A phenylalanine sat in a loop of our target, the putative antitoxin VapB45-like DNA-binding HTH domain-containing protein, offering its aromatic ring to a partner. The rest of the site included nonpolar loop residues and a helical region rich in acidic side chains. Every structure and binding outcome described here came from computation, and none was measured.

The target's sequence was: MGTKAGRREDVRFDVPLYTQAEAARYLAMPESTFRTWARGYTRQRQGRRPVTGAPLVTYLRPANPQDPSIPFIGLAEGMFLSALRRANVPLQQIRPALELVREKLGVEHALASKRLYVVGAQLLWEVSESSDLDRDARYGARDLIVLRNGQYVFRQAVEQYLRRIEYAEDEFARRVHLPEYEVADVIADPLINFGQPFFQATGTPIEAVLSRHRAGEPIEDLAEDYGLPYDEVVEVVERHRRRAA

The starting minibinder, 65 residues long, was: SKVLKKYLKRFKVLLKGFKFPIKAYKYYYKPGYLLVAKESLKYNTNFYRRFFTKLYNRFIREAKQ

Predicted complex (target, then binder):
Amino acid sequence: MGTKAGRREDVRFDVPLYTQAEAARYLAMPESTFRTWARGYTRQRQGRRPVTGAPLVTYLRPANPQDPSIPFIGLAEGMFLSALRRANVPLQQIRPALELVREKLGVEHALASKRLYVVGAQLLWEVSESSDLDRDARYGARDLIVLRNGQYVFRQAVEQYLRRIEYAEDEFARRVHLPEYEVADVIADPLINFGQPFFQATGTPIEAVLSRHRAGEPIEDLAEDYGLPYDEVVEVVERHRRRAA
Amino acid sequence: SKVLKKYLKRFKVLLKGFKFPIKAYKYYYKPGYLLVAKESLKYNTNFYRRFFTKLYNRFIREAKQ
Repeated sequence: MGTKAGRREDVRFDVPLYTQAEAARYLAMPESTFRTWARGYTRQRQGRRPVTGAPLVTYLRPANPQDPSIPFIGLAEGMFLSALRRANVPLQQIRPALELVREKLGVEHALASKRLYVVGAQLLWEVSESSDLDRDARYGARDLIVLRNGQYVFRQAVEQYLRRIEYAEDEFARRVHLPEYEVADVIADPLINFGQPFFQATGTPIEAVLSRHRAGEPIEDLAEDYGLPYDEVVEVVERHRRRAA
Repeated sequence: SKVLKKYLKRFKVLLKGFKFPIKAYKYYYKPGYLLVAKESLKYNTNFYRRFFTKLYNRFIREAKQ
């Protein structure tokens, strides 16, 4: 009876759900790129100091390489970074600005926080205009101001991210709508099917569709059986056919 | 019969999905893993019960024709 009501471990942060390959696939990006976001990198240079980059998304080192290593919050952090990547912003050039924004927000897992949306663009603007800050951070912030008509790349990336994130009351992501799919609405939720993606329309796991299709069942039967729009099933099948090679 | 063969294959594929959560069981010692496993097995069970019934009813309908 003496159990104190307090903050519990949070499965969004503490339970690995995805391999790095799965996370990269769900974010529609190369696995090698996602691996550098999860694990950081050190690049040796002959006769020079190594070049290093710190991890950018939450990674929980697995006991075996085949085991999941990315918790739900790491997938959400990766969604923000993938939006920047799609805008052709070199991550190496903007890392100093991103690190400063994370420090200014004052929260762990800042890239999956709603606060990034609310104040991040203002912080980048202040960094780009400050004479007191490191030159690399100022240049990185200016690189995020690259769109025509004065729009910030950061704000556009945040808007893409917002369309696809549902937030909990603590202002951290609790569900994501995967960006790989444009027609289908496919969701990852850490408490549903071990975080494996499912169609919003009926709650059907995409693997239920994909496994039957691999076994030779036609898309028409799958759409009818699961009550899914035909074009959503087509998209999911097509996206995974191209990546199965 | 052709109808029976068709639906036996479909049921086999459906049942294979039930084994998906078993890899998570090796992490039972951590409370967060237990919560994920509990909720995911509840979801998986409800999904299979619902769609197994639908698939069975379709089989019966086609077998009667």

The binder's first helix reached the target's Asp67, Ala215 and Glu217, as well as that phenylalanine, Phe194. Its second helix ran from the target's Val11, past the Phe194 loop, to Asp225 and Tyr226. All mutations were made in the binder, and each mutant was compared with the reference, meaning the best design up to that point.

We began with arginine 58 to lysine, which left predicted binding about the same. Late in the second helix, the arginine had formed salt bridges with the target's Glu224 and Asp225. Lysine gave up the packing against Glu224 but kept both bridges, suggesting that either positive side chain could serve in this setting. The starting design remained the reference.

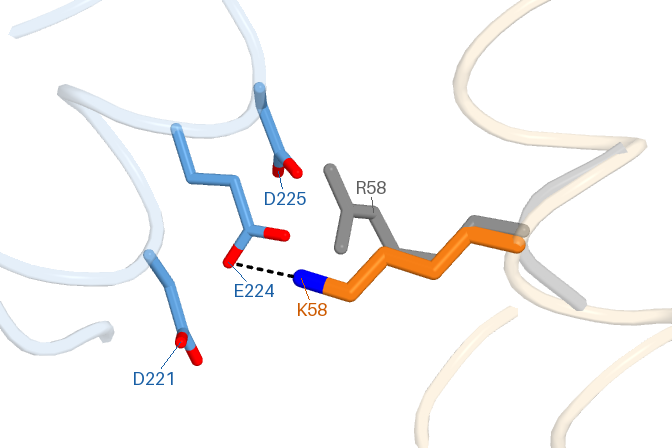
Arginine 58 to lysine, with the old side chain in gray, the new one in orange, and the target's Asp221, Glu224 and Asp225 in blue. The close-ups each come from a single predicted structure, whose polar contacts are dashed; the text counts only contacts that most of the models share.

Alanine 24 to isoleucine, in the first helix, made no appreciable difference to computed binding. Both side chains rested against the target's Phe194, while contacts with its Ala215 and Pro205 were lost elsewhere. The extra nonpolar bulk apparently brought no net gain, and alanine stayed.

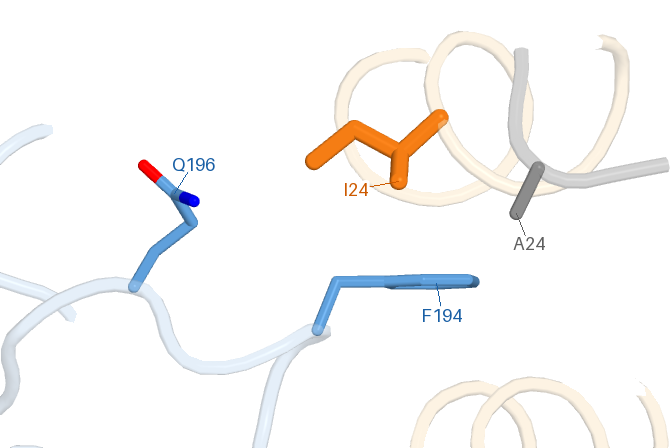
Alanine 24 to isoleucine, beside the target's Phe194 and Gln196.

Serine 40 to isoleucine gave a far poorer predicted binder. From the second helix, the serine had nestled against the target's Asn193 and Phe194 and hydrogen-bonded to their backbone. The mutant could not be placed reliably on the target, but isoleucine has no hydroxyl for those bonds, and its branched side chain was probably too large for so close an approach.

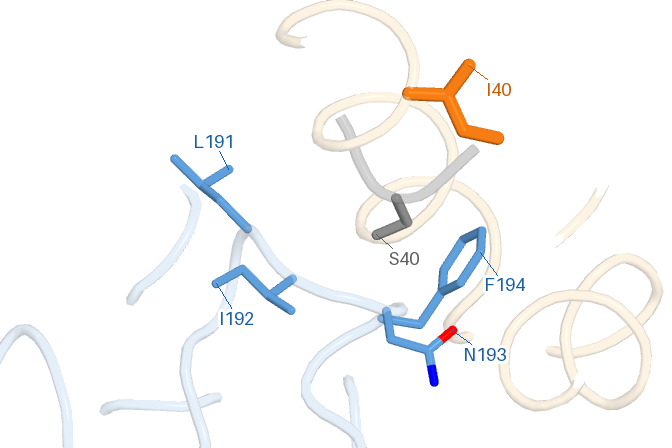
Serine 40 to isoleucine, overlaid on the reference pose near target residues Leu191 through Phe194.

Arginine 58 to histidine was computed to be unfavorable. No dependable bound structure emerged, so the explanation had to come from arginine's salt bridges with the target's Glu224 and Asp225. Histidine, shorter and mostly uncharged at neutral pH, was presumably unable to replace them as lysine had.

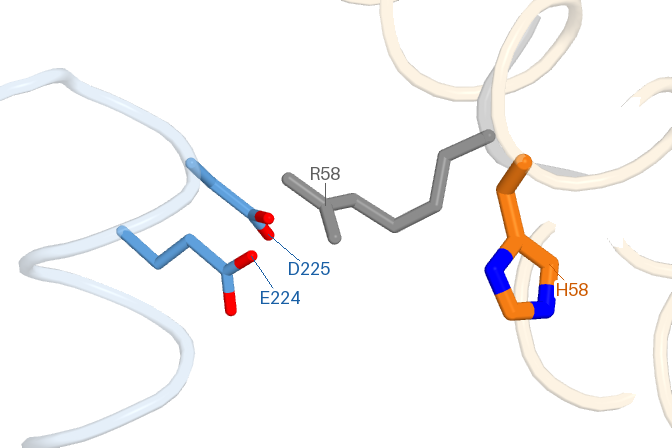
Arginine 58 to histidine, overlaid on the reference pose with the target's Glu224 and Asp225.

With valine 36 to serine, the design became a poorer predicted binder. Early in the second helix, the valine had sat among the target's Val11, Val15 and Phe194. The mutant's placement was uncertain, but a small polar side chain probably covered this oily patch less well.

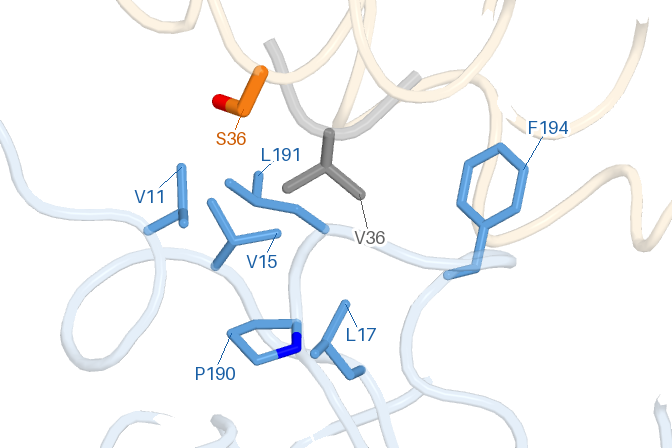
Valine 36 to serine, laid onto the reference pose among target residues including Val11, Val15 and Phe194.

Next came glycine 32 to leucine, also computed to be unfavorable. The glycine lay in the loop between the binder's helices and only grazed the target's Glu9, Val11 and Val15. Those contacts explained little, and the mutant had no trustworthy pose. Glycine can adopt backbone angles that leucine resists, so the turn itself may have suffered.

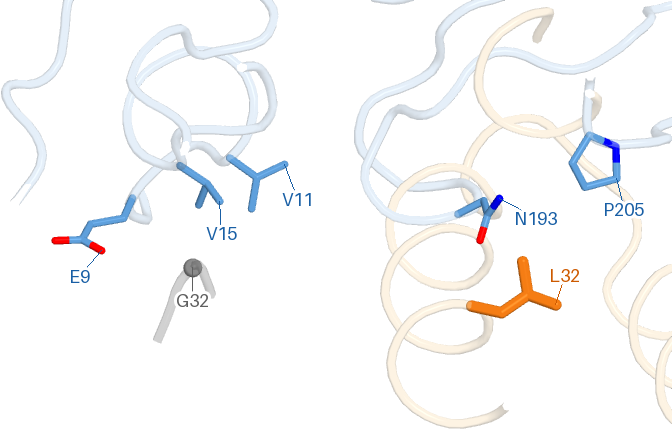
Glycine 32 to leucine, laid onto the reference pose with target residues including Glu9, Val11 and Val15.

Phenylalanine 51 to serine produced a far better predicted binder. Both residues packed from the second helix against the target's Tyr226. Elsewhere, binder Val13 gained a contact with target Ala215, and binder Arg10 no longer sat close to the like-charged target Arg212, although a hydrogen bond to the target's Ala215 backbone and a contact with its Phe194 were lost. Perhaps the bulky ring had kept the helices from settling comfortably. This mutant became the reference.

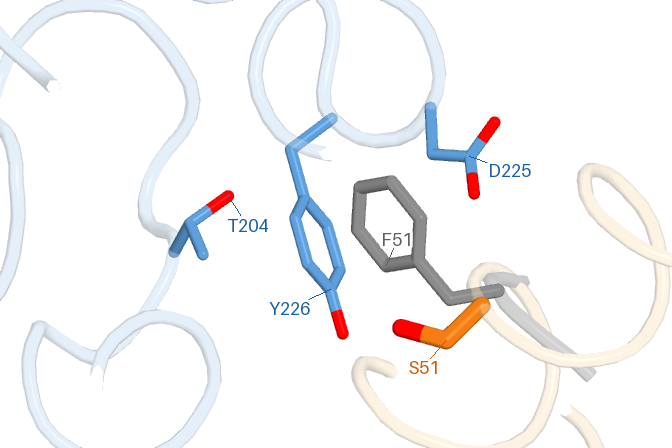
Phenylalanine 51 to serine, with the target's Thr204, Asp225 and Tyr226.

The following mutant combined phenylalanine 20 to leucine, tyrosine 25 to glutamate and lysine 54 to tyrosine, and it was a poorer predicted binder. In the first helix, position 20 lost its packing against the target's Gln196, and position 25 its faint contact with Phe194. In the second, the new tyrosine lay against the target's Asp225 and Tyr226, where lysine had only brushed Asp225. The added packing evidently did not rescue the combination, though no single mutation could be blamed.

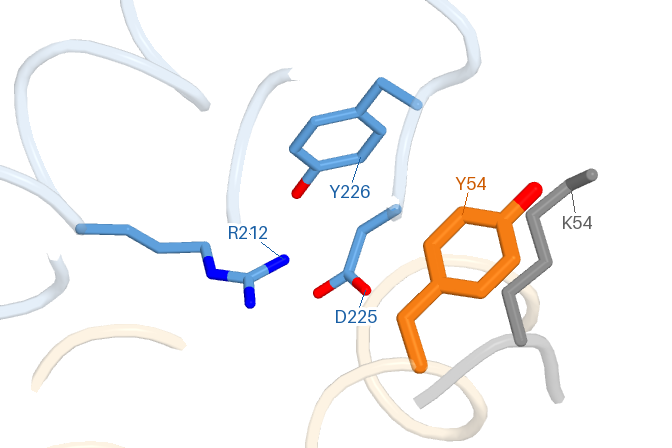
Lysine 54 to tyrosine, with the target's Arg212, Asp225 and Tyr226.

Arginine 58 to lysine then returned, and in the new reference it was computed to be unfavorable. Here arginine had bridged to the target's Glu224 and Asp225 and packed against the latter, whereas lysine kept only the Asp225 bridge. Losing an acidic partner may explain why a previously harmless exchange now carried a cost.

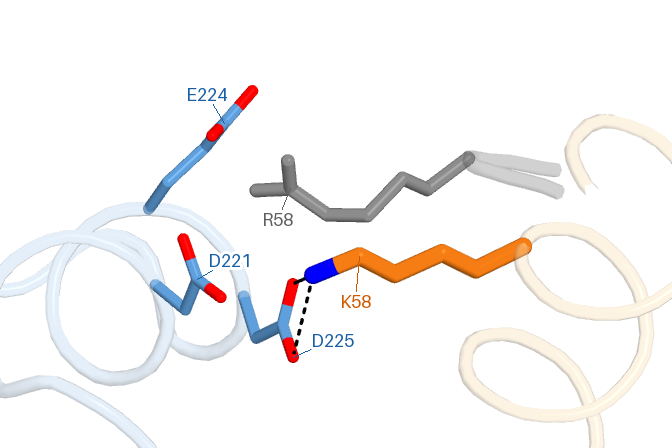
Arginine 58 to lysine in the Ser51 binder, facing the target's Asp221, Glu224 and Asp225.

A much poorer predicted binder came from leucine 55 to glutamine. This second-helix leucine had scarcely reached the target's Arg212, and glutamine made only glancing contacts with Arg212 and Asp225, while binder Val13 lost its packing against target Ala215. These small changes hardly accounted for so large an effect. The leucine may have helped hold the binder's own helices together.

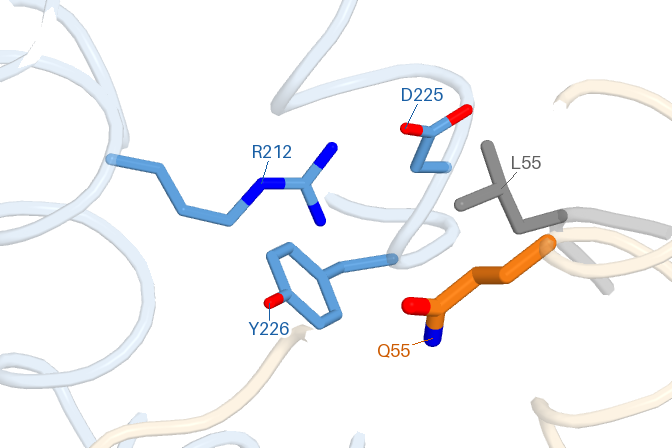
Leucine 55 to glutamine, near the target's Arg212, Asp225 and Tyr226.

Together, arginine 10 to serine, phenylalanine 20 to glutamate and arginine 58 to lysine were computed to be favorable. Ser10 hydrogen-bonded to the target's Glu217, against which arginine had simply packed, and Glu20 gave up the contact with target Gln196 without finding a lasting partner. Lys58 paired with the target's Asp221 and Asp225 instead of Glu224 and Asp225, despite approaching the positive Arg212. Binder Ile22 and Asn44 also gained packing against target Phe194 and Asn193, respectively. The credit could not be divided, and all three mutations entered the reference.

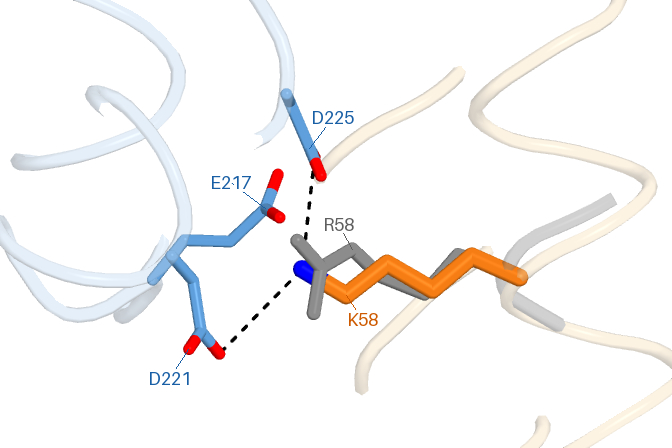
Arginine 58 to lysine, with the previous binder laid onto the new pose beside the target's Glu217, Asp221 and Asp225.

Glutamate 39 to tyrosine was computed to be strongly unfavorable. The glutamate, in the second helix, had leaned on the target's Leu191, and the mutant could not be positioned with confidence. An aromatic ring might have crowded that target loop, but the one original contact left the cause unclear.

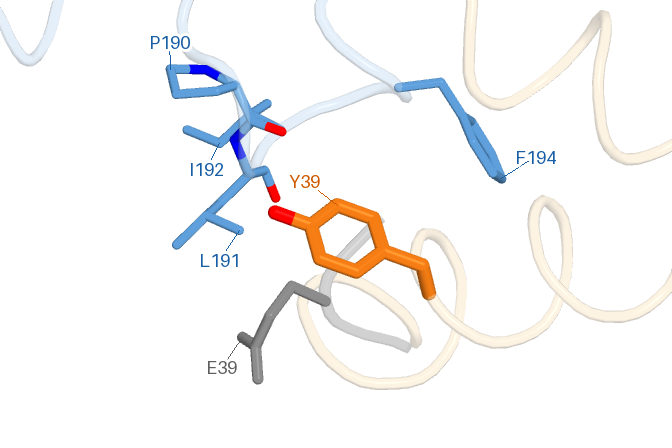
Glutamate 39 to tyrosine, superimposed on the reference pose with the target's Pro190, Leu191, Ile192 and Phe194.

Changing serine 10 to glutamate made a far poorer predicted binder. This first-helix position lost its hydrogen bond to the target's Glu217 and instead put a negative charge beside it. A new salt bridge with target Arg212 apparently could not offset the repulsion. Binder Ser51 also lost its hydrogen bond and packing with target Tyr226, so the disturbance seemed to extend to the other helix.

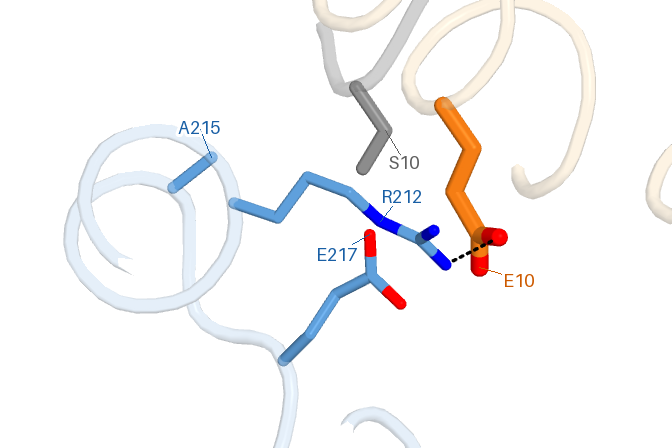
Serine 10 to glutamate, among the target's Arg212, Ala215 and Glu217.

For lysine 58 to leucine, the computed effect was highly unfavorable. The salt bridges with the target's Asp221 and Asp225 disappeared, and leucine made no persistent contact in their place. Taken with the histidine mutant, this suggested that the acidic patch needed a positive partner, even with the target's Arg212 nearby.

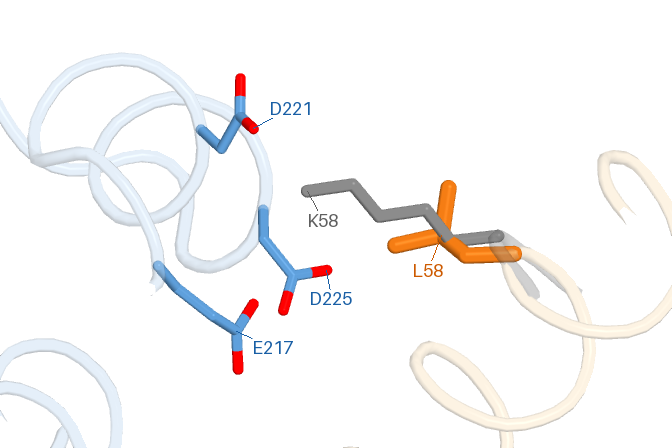
Lysine 58 to leucine, opposite the target's Glu217, Asp221 and Asp225.

Proline 31 to lysine yielded a better predicted binder. At the end of the first helix, proline had just skimmed the target's Glu9, and lysine made similarly light contact with Asp67. Elsewhere, binder Tyr27 gained a hydrogen bond to target Asp67, and binder Lys9 one to the target's Ala215 backbone. Packing against target Phe194 shifted from binder Pro21 and Ile22 to Ala24. The benefit may have been indirect, with the helix settling differently once free of proline's rigid ring. This mutation was carried forward.

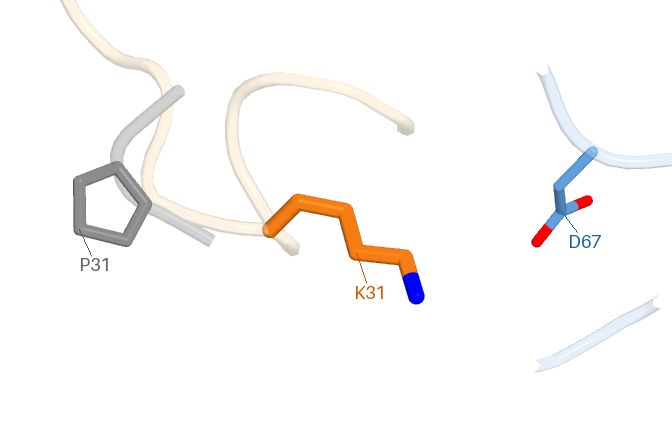
Proline 31 to lysine, with the previous binder superimposed on the new pose near the target's Asp67.

Leucine 14 to lysine, tyrosine 28 to tryptophan and leucine 55 to isoleucine jointly gave a much poorer predicted binder. Both leucines had been marginal to the interface. Tyr28, however, had packed from the first helix against the target's Val15, Leu17 and Phe194 and hydrogen-bonded to its Pro16 backbone. Tryptophan may have spoiled that fit, or losing the leucines may have loosened the binder's fold. With three mutations and no reliable pose, these possibilities remained entangled.

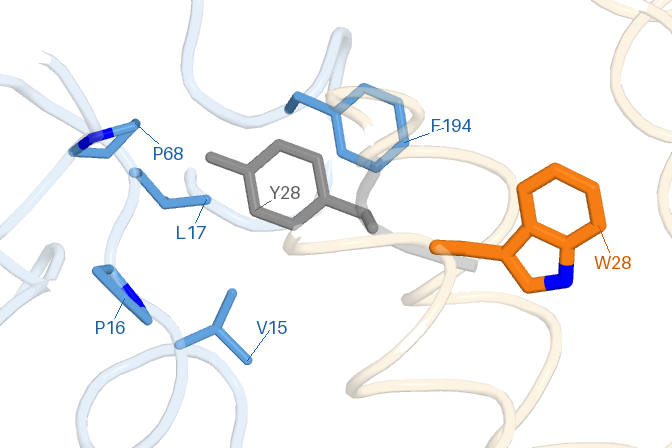
Tyrosine 28 to tryptophan, with target residues including Val15, Pro16, Leu17 and Phe194.

Serine 10 to proline, proline 21 to aspartate and phenylalanine 47 to serine, made together, left predicted binding essentially unchanged. Position 10 traded its hydrogen bond with the target's Glu217 for packing, and position 21 stayed at the fringe of Phe194. In the second helix, Phe47 had covered the target's Thr204, Pro205, Ala208 and Tyr226, whereas serine hardly reached Pro205. The contacts did not explain why that loss was tolerated, and the mutations may have offset one another. None was kept.

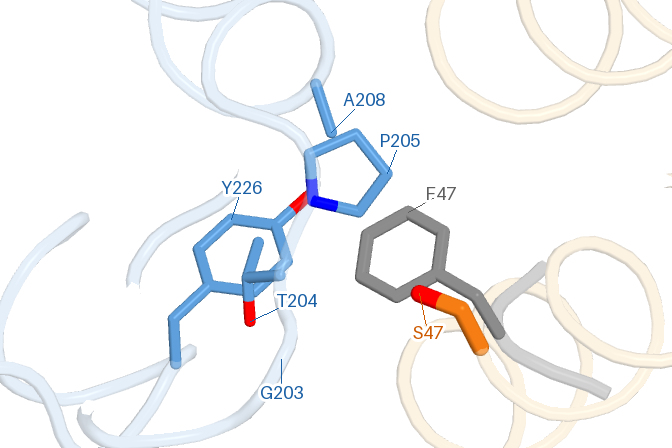
Phenylalanine 47 to serine, with target residues including Thr204, Pro205, Ala208 and Tyr226.

Leucine 35 to threonine was computed to be roughly neutral. Near the start of the second helix, leucine had touched the target's Val11 and Leu191. Threonine kept only the Val11 contact, and binder Ser40 lost its hydrogen bond to the target's Leu191 backbone. Those two Leu191 interactions therefore seemed dispensable here, and the reference stayed as it was.

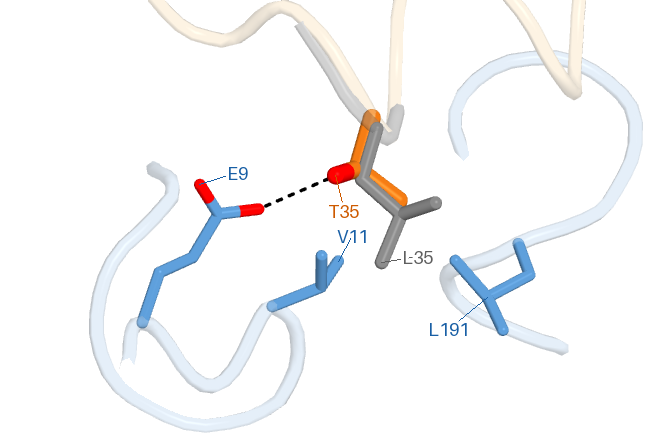
Leucine 35 to threonine, beside the target's Glu9, Val11 and Leu191.

The best design overall was thus the reference established by proline 31 to lysine: SKVLKKYLKSFKVLLKGFKEPIKAYKYYYKKGYLLVAKESLKYNTNFYRRSFTKLYNKFIREAKQ

It also carried arginine 10 to serine, phenylalanine 20 to glutamate, phenylalanine 51 to serine and arginine 58 to lysine. It was a far better predicted binder than the starting design, and its interface was modelled with confidence.

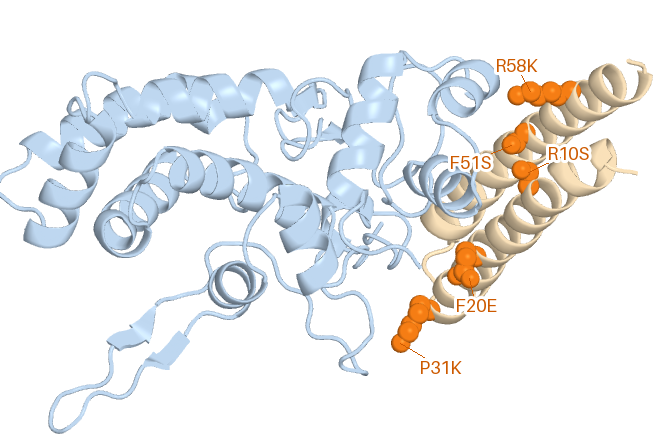
The final complex, with the target in pale blue, the binder in pale orange, and side chains that differ from the start as orange spheres.

So what did this target want from a binder? At the center, the predictions favored a small hydrogen-bonding side chain, Ser40, against the backbone of the target's Phe194 loop, with binder Tyr43 and Asn44 making further contacts that were never tested directly. They favored nonpolar Val36 against the target's Val11 and Val15, while binder Ala24, Tyr25 and Tyr28 gathered around Phe194. Toward the acidic region, they preferred serine to phenylalanine at binder position 51, beside target Tyr226, and a positive side chain at 58, facing target Asp225. At the edges of the interface, they favored the binder's Lys31, Gly32 and Leu55, possibly for their effects on its shape.

The changes to avoid in the binder, according to these predictions, were added bulk at 39 or 40, a polar replacement at 36 or 55, a negative charge at 10 beside target Glu217, and loss of the positive charge at 58. Even the choice between arginine and lysine there appeared to depend on the rest of the binder.